# Side-chain replacements in a minibinder against a Cytophagales methyltransferase domain-containing protein

The target is a methyltransferase domain-containing protein from Cytophagales.

Target sequence: MELSLAIRLIEKGIPPSSDSQTWMDLGAGKGLFTNALASLLPPNSTVYAIDKDPVALRGLTLSNAVITLKKLQKDFVSYDLDAIVANGVLMANALHYVSNKMVFLRQLKKHFSPGSRLIVVEYDTDRANAWVPYPIRYTSLQSLLEQSGFRAVAKMDETPSIFNNNLMYSAVAVYGDDR

Starting minibinder: MLERVIEQIRKIIERGKAAGKSKEEIIALVEAFEMRNAKFINENFDHEDHEEVEEFIKEALFG

Predicted complex (target, then binder):
């Protein structure tokens, strides 16, 4: 996947703001979506790149020098995360590793304040495979997030997936009730 | 460890081509191999490893 496509998938989920933001990228890997996210954030924003693989994190760099990168070797699937409060959380190709997504989202919400955003990039399918054990299609994600205290859930974009007839989608949700 | 998975997939593709199988038939054989090894794959590899395997298959079948 090219960086320009990764940017296109997530850009509508990041609010325009001159204020610095704090984001967590769960399952950052080699940093494709970490770099996409960093390119969209205002100067002096912070990105926490979180992955269980120390080799992936060691090689991860940002091309955007005005963004602070913080690397954390943690397993987000087992919910071994620091007490960080964030303006947003990105889960690009990461949520499909979580079996009980409702339990996971209950813990993830501890990192949010009202108005914080969750961005998800996933395959639009119910069919598991060896590489995608717990898929979640967009309509199921929407229902799950609405039941979990998120509002304004929307599909931002979609793109064809290599070698399966499934689309990849990107979605955004806003944490909290605006009442 | 990923190179071992790729080598087995290469063999499946080569044997399927030699037998005159369609691309769709070869993909189904690769998927069956992957499903037989799903626990090992899930425990040892991540999304970027998945993309590397998918890029290999794409090049080998459509290249």
């Amino acid at each position: 996947m090219e960086l320009s496509l990764a940017i296109r998938l997530i850009e509508k989920g990041i609010p325009p703001s001159s204020d610095s933001q704090t984001w967590m990228d769960l399952g950052a890997g080699k940093g494709l979506f970490t770099n996409a996210l960093a390119s969209l954030l205002p100067p002096n924003s912070t990105v926490y790149a979180i992955d269980k693989d120390p080799v992936a994190l060691r090689g991860l760099t940002l091309s955007n020098a005005v963004i602070t990168l913080k690397k954390l070797q943690k397993d987000f699937v087992s919910y071994d995360l620091d007490a960080i409060v964030a303006n947003g959380v990105l889960m690009a190709n990461a949520l499909h590793y979580v079996s009980n997504k409702m339990v996971f989202l209950r813990q993830l919400k501890k990192h949010f304040s009202p108005g914080s955003r969750l961005i998800v990039v996933e395959y639009d399918t119910d069919r598991a495979n060896a590489w995608v054990p717990y898929p979640i299609r967009y309509t199921s994600l929407q229902s799950l997030l609405e039941q979990s205290g998120f509002r304004a859930v929307a599909k931002m974009d979609e793109t064809p997936s290599i070698f399966n007839n499934n689309l990849m989608y990107s979605a955004v949700a806003v944490y909290g009730d605006d009442r | 460890m990923l190179e071992r998975v790729i080598e087995q997939i290469r063999k499946i593709i080569e044997r399927g081509k030699a037998a005159g199988k369609s691309k769709e038939e070869i993909i189904a054989l690769v998927e069956a191999f992957e499903m037989r090894n799903a626990k090992f794959i899930n425990e040892n590899f991540d999304h970027e490893d998945h993309e590397e395997v998918e890029e290999f298959i794409k090049e080998a079948l459509f290249g």

All structures and binding effects described here are model predictions, and experiments might show something different.

## Helix 3 and the target's Asn93 and Met168

Consider p.His47Phe with p.Glu54Leu, a pair predicted to improve binding. In binder helix 3, His47 hydrogen-bonds to the target's Asn93 and makes a backbone hydrogen bond with its Tyr97. Phe47 gives up these bonds but packs against target Met1, Asn93 and Met168. Leu54 settles against target Phe163, which Glu54 only grazes, and binder Asn42 gains a hydrogen bond to the backbone of target Ala130. Both new side chains plausibly suit their nonpolar neighbors, though their contributions cannot be separated. This mutant becomes the working design.

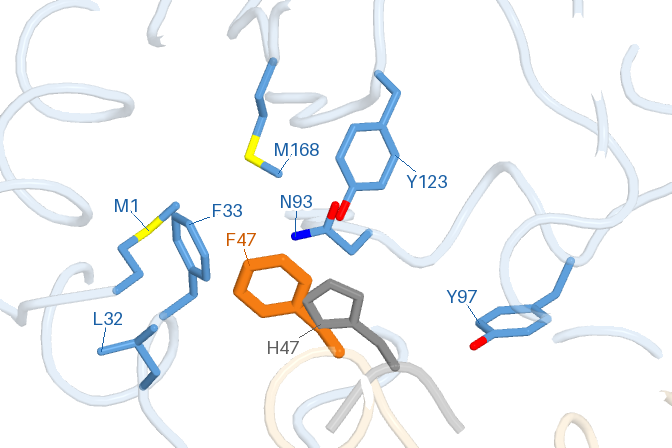
Binder p.His47Phe near target Met1, Asn93, Tyr97 and Met168, with the old side chain in gray, the new one in orange and target residues in blue. These views use one predicted model apiece and draw its polar contacts as dashes; the text counts only contacts that most of the models share.

## Helix 2 and the target's Asn129–Pro133 loop

The replacement p.Asn42Arg improves predicted binding. Asn42, in helix 2, hydrogen-bonds to the backbone of target Ala130 and rests against Pro133. Arg42 keeps both contacts, packs against Ala130 and adds a hydrogen bond to the backbone of target Asn129. Its length and multiple hydrogen-bond donors probably let it engage more of this loop. Arg42 is carried forward.

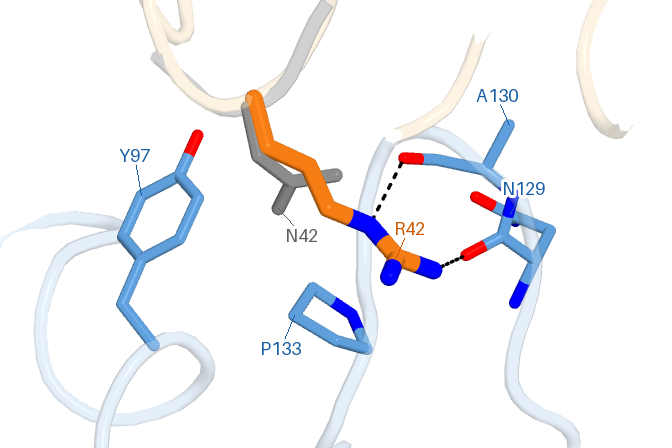
Binder p.Asn42Arg with target Tyr97, Asn129, Ala130 and Pro133.

With p.Phe40Leu and p.Phe62Tyr in place, the mutant is expected to outperform the working design as a binder. Position 40 in helix 2 has no persistent target contact with either side chain. In helix 3, Phe62 packs against target Phe163, whereas Tyr62 only brushes it, and binder Lys58 also loses contact with that ring. The contacts do not explain the gain. Both replacements join the working design.

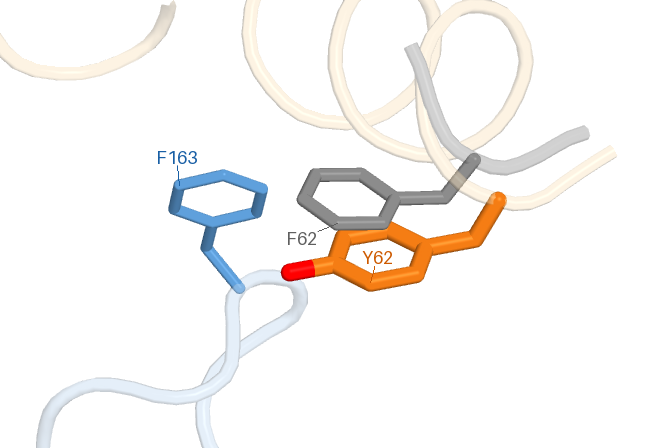
Binder p.Phe62Tyr beside target Phe163.

Carrying p.Arg42Trp and p.Ile57Tyr, the binder forms a predicted interaction far weaker than that of the working design. Trp42 retains the target's Pro133 and the backbone bond to Ala130, but loses the Asn129 bond and the Ala130 packing. Tyr57, in helix 3, lies against target Phe163 as Ile57 does. Salt bridges from binder Glu31 to target Arg127 and from binder Asp46 to target Lys30 disappear, as does the contact of binder Leu54 with target Ile162. Such scattered losses suggest that one or both bulky rings shift the binder. Neither is kept.

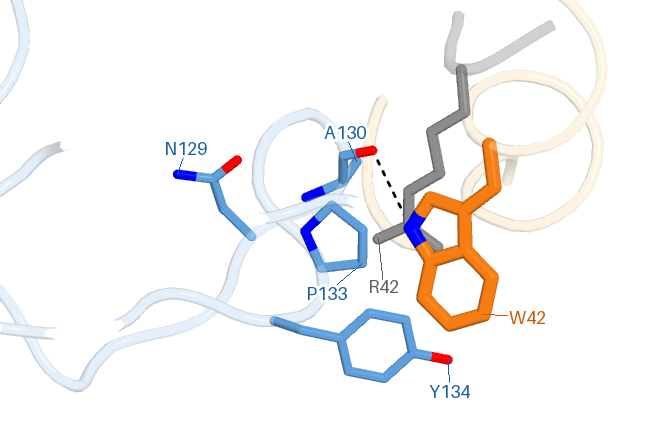
Binder p.Arg42Trp with target Asn129, Ala130, Pro133 and Tyr134.

Together, p.Ile41Thr and p.Arg42Gln make modelled binding much weaker. Ile41, in helix 2, spans target Ala130 and Trp131, while the smaller, more polar Thr41 reaches only Trp131. Gln42 bonds to the Ala130 backbone and packs against target Tyr97 and Pro133, but misses Asn129. The Glu31 salt bridge is lost, along with the packing of binder Glu34 against Trp131. A looser hold on the loop is the likely cause, and the mutant is discarded.

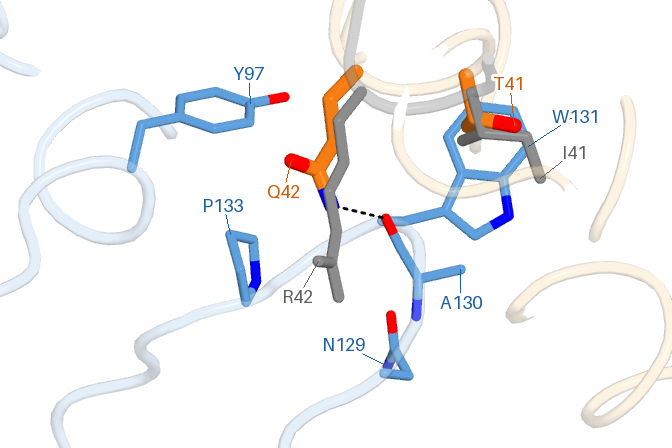
Binder p.Arg42Gln and p.Ile41Thr with target Tyr97, Asn129, Ala130, Trp131 and Pro133.

## Contacts around the target's Trp131 and Ile162

For the complex, p.Ile41Glu with p.Glu51Ile is predicted to be a strongly affinity-reducing change. The mutant cannot be placed reliably on the target, so its contacts are unknown. In the working design, Ile41 covers target Ala130 and Trp131, and Glu51 in helix 3 hydrogen-bonds to the backbone of target Met1 while touching Met1 and Ile162. Putting a charge on a nonpolar patch and removing a hydrogen-bonding group could each be costly. The working design stands.

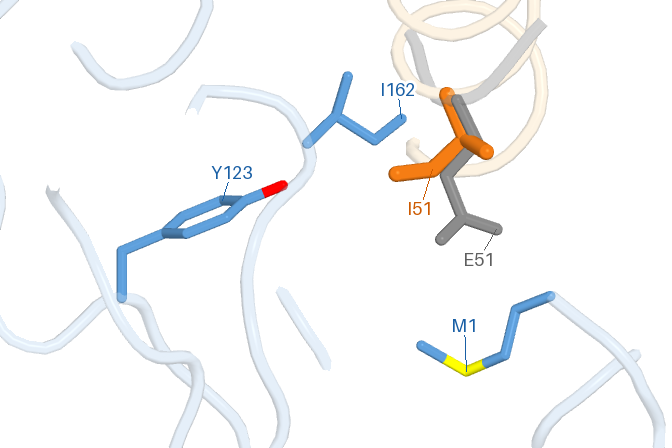
Binder p.Glu51Ile with target Met1, Tyr123 and Ile162.

Consider p.Glu55Leu, which is predicted to leave binding about the same. Glutamate and leucine at this helix 3 position both pack against target Ile162, and binder Lys58 regains contact with target Phe163. The contact with Ile162 apparently needs no charge and gains little from extra hydrophobicity. Glu55 is retained.

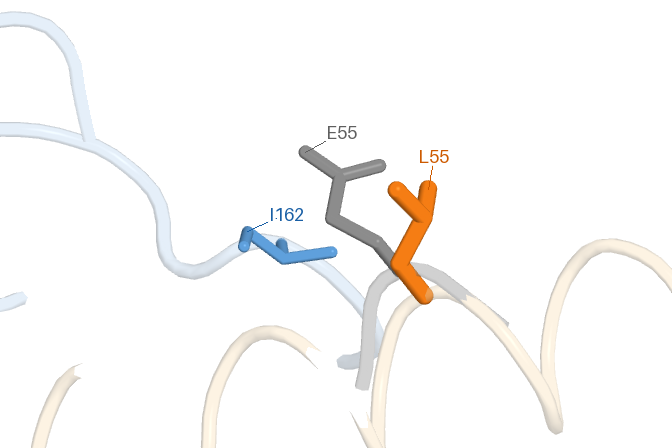
Binder p.Glu55Leu beside target Ile162.

The replacement p.Ile41Leu weakens predicted binding. Leu41 keeps target Trp131 but loses Ala130, and a new contact between binder Lys58 and target Ile162 does not compensate. Since leucine and isoleucine share size and hydrophobicity, shape seems to matter: branching close to the backbone, combined with sufficient length, may let isoleucine cover both residues. Ile41 stays.

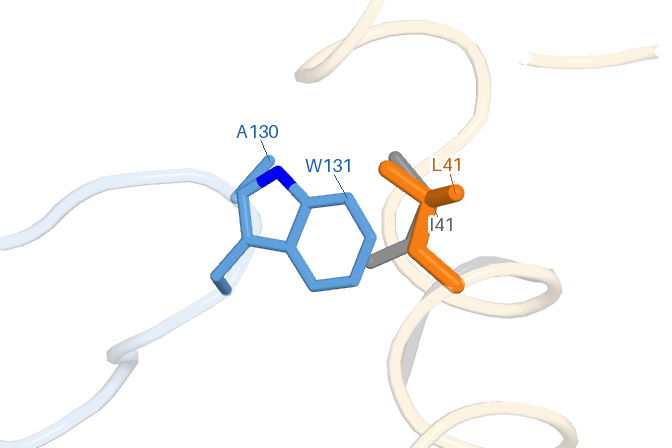
Binder p.Ile41Leu with target Ala130 and Trp131.

If p.Ala38Phe and p.Glu55Asp are introduced, the working design is expected to remain the better binder by a wide margin. Phe38, in helix 2, contacts target Ala130 as Ala38 does, but binder Arg42 loses both backbone hydrogen bonds and its Ala130 packing. The shorter Asp55 scarcely reaches target Ile162, although binder Lys58 now does. The large ring may crowd Arg42 away from the loop, but neither replacement is tested alone. Both are dropped.

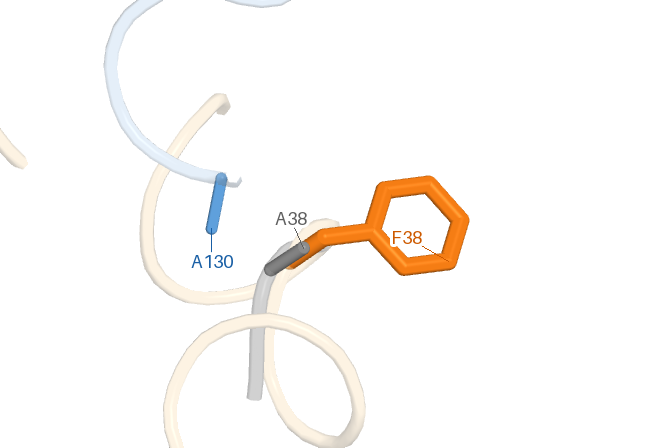
Binder p.Ala38Phe beside target Ala130.

## The start of helix 3 and the target's Lys30

Carrying p.Phe47Leu, the binder has a far weaker modelled interaction with the target than the working design has. Phe47 packs against target Asn93 and Met168, whereas Leu47 touches only Asn93. Hydrophobicity alone thus seems insufficient, and the reach and flat face of the phenyl ring probably matter. Phe47 is retained.

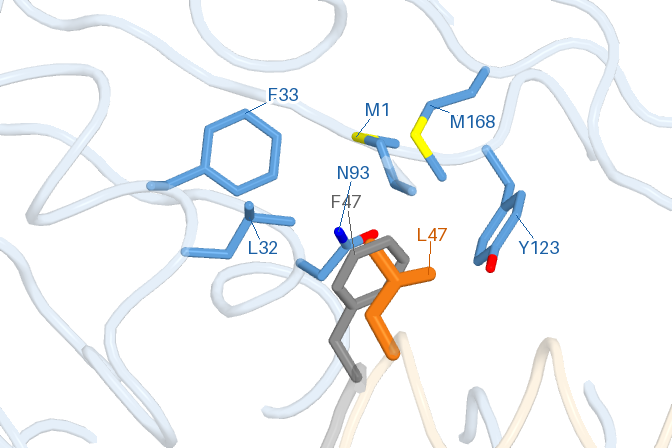
Binder p.Phe47Leu with target Met1, Leu32, Phe33, Asn93, Tyr123 and Met168.

The replacement p.Asp46Tyr makes predicted binding weaker. Asp46, in the loop before helix 3, forms a salt bridge with target Lys30 and a hydrogen bond to its backbone. Tyr46 instead packs against target Gly29, Lys30, Asp53 and Ala56 and hydrogen-bonds to that aspartate, while binder Glu34 loses its packing against target Trp131. The broader contact appears to be worth less than the charge pairing it displaces, and Asp46 stays.

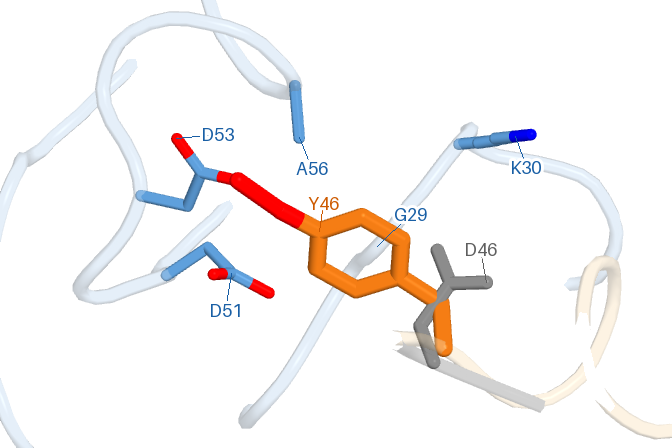
Binder p.Asp46Tyr with target Gly29, Lys30, Asp51, Asp53 and Ala56.

In the modelled complex, p.Glu48Asp with p.Glu55Ile is an affinity-reducing change. Asp48, in helix 3, preserves the packing of Glu48 against target Lys30 and adds a bond to the lysine's backbone, but binder Asp46 loses its salt bridge. Ile55 touches target Ile162 as glutamate does. The tolerance of leucine at 55 points tentatively to a rearrangement around Lys30, although isoleucine's lower helix propensity could also contribute. Neither replacement is adopted.

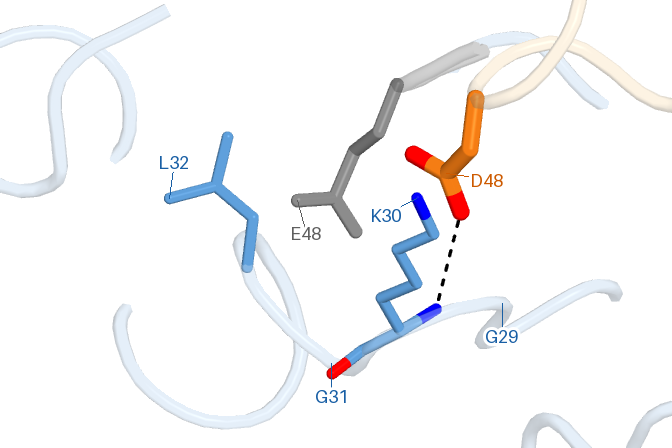
Binder p.Glu48Asp with target Gly29, Lys30, Gly31 and Leu32.

Consider p.Asp46Gln with p.Phe47Leu, a pair predicted to worsen binding greatly. Neutral Gln46 gives up both interactions with target Lys30 and only skims target Trp131, while Leu47 again misses target Met168. Because Leu47 alone causes a large predicted loss, any added cost of Gln46 is unclear. The working design is unchanged.

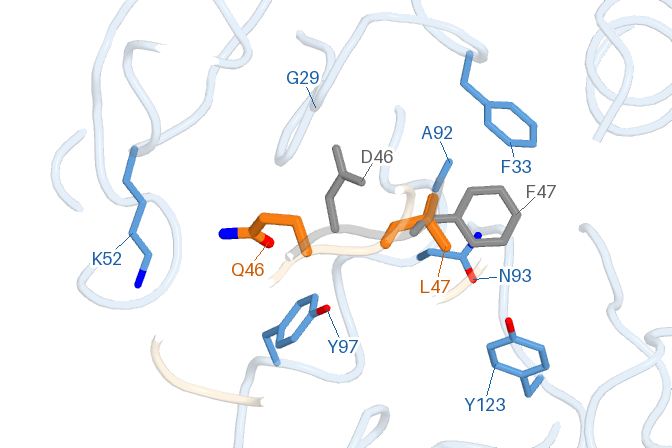
Binder p.Phe47Leu and p.Asp46Gln with target Gly29, Lys52, Asn93 and Tyr97.

## Helix 3 from the target's Met168 to Phe163

The combination of p.Phe47Arg and p.His50Asp sharply weakens predicted binding. No dependable binding arrangement emerges, so new contacts cannot be described. The mutant removes two rings from helix 3: Phe47 against target Asn93 and Met168, and His50 against target Trp131. Charged side chains probably substitute poorly for this packing, though either could be responsible. Both replacements are set aside.

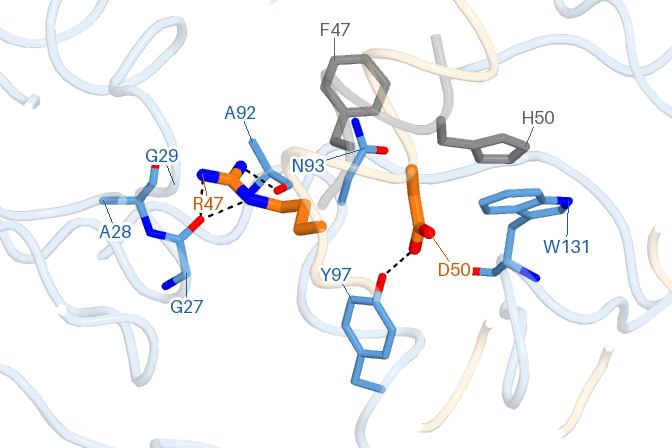
Binder p.Phe47Arg and p.His50Asp with target Gly29, Asn93, Tyr97 and Trp131.

With p.Leu54Phe and p.Glu55Arg, the mutant is expected to fall far short of the working design as a binder. Phe54 contacts target Ile162 and Phe163, just as Leu54 does. Arg55 exchanges the packing of Glu55 against Ile162 for glancing contact with it and target Met1, and the distant salt bridge between binder Glu31 and target Arg127 breaks. Added bulk may displace the binder, but the contacts explain the size of the loss only in part. The mutant is not kept.

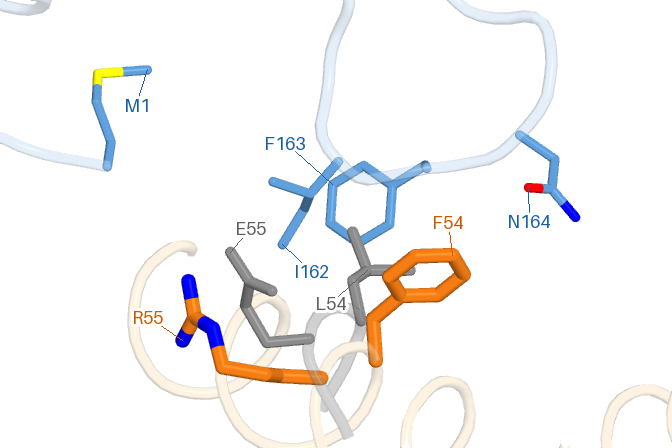
Binder p.Leu54Phe and p.Glu55Arg with target Met1, Ile162, Phe163 and Asn164.

## What the predictions favor at this interface

The best design overall is the third mutant, which carries p.Phe40Leu, p.Asn42Arg, p.His47Phe, p.Glu54Leu and p.Phe62Tyr. Its interface is modelled with confidence, and its predicted binding is far better than that of the starting minibinder.

Final sequence: MLERVIEQIRKIIERGKAAGKSKEEIIALVEAFEMRNAKLIRENFDFEDHEEVLEFIKEALYG

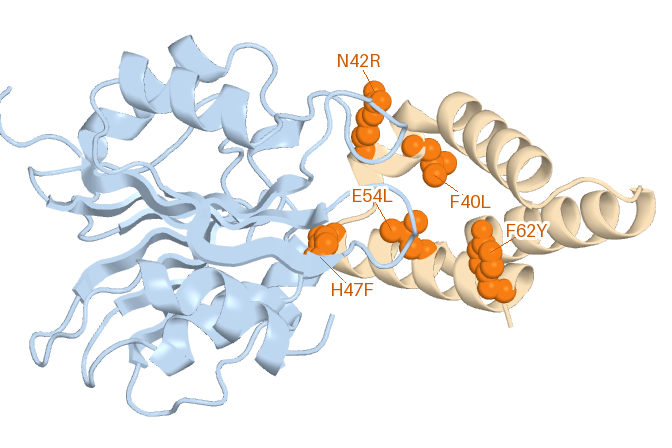
The whole final complex, with the target in pale blue, the binder in pale orange and side chains that differ from the start as orange spheres.

The predictions favor close coverage of the target's Asn129–Pro133 loop. Binder Arg42 bonds to its backbone, Ile41 spans Ala130 and Trp131, and binder Glu34, Phe45, His50 and Val53 surround the tryptophan. They also favor a phenyl ring at binder position 47 that reaches target Met168, and an aspartate at 46 paired with target Lys30. Single replacements support the choices at 41, 42, 46 and 47 most directly.

On less direct evidence, the predictions favor a small side chain at binder position 38, aliphatic ones at 54 and 57 against the target's Ile162–Phe163 patch, and keeping Glu48, His50 and Glu51. Position 55 accepts glutamate or leucine. The changes to avoid are leucine at 41 or 47, tyrosine at 46 and, more tentatively, new charges at 41, 47 or 50 and bulky rings at 38, 42, 54 or 57.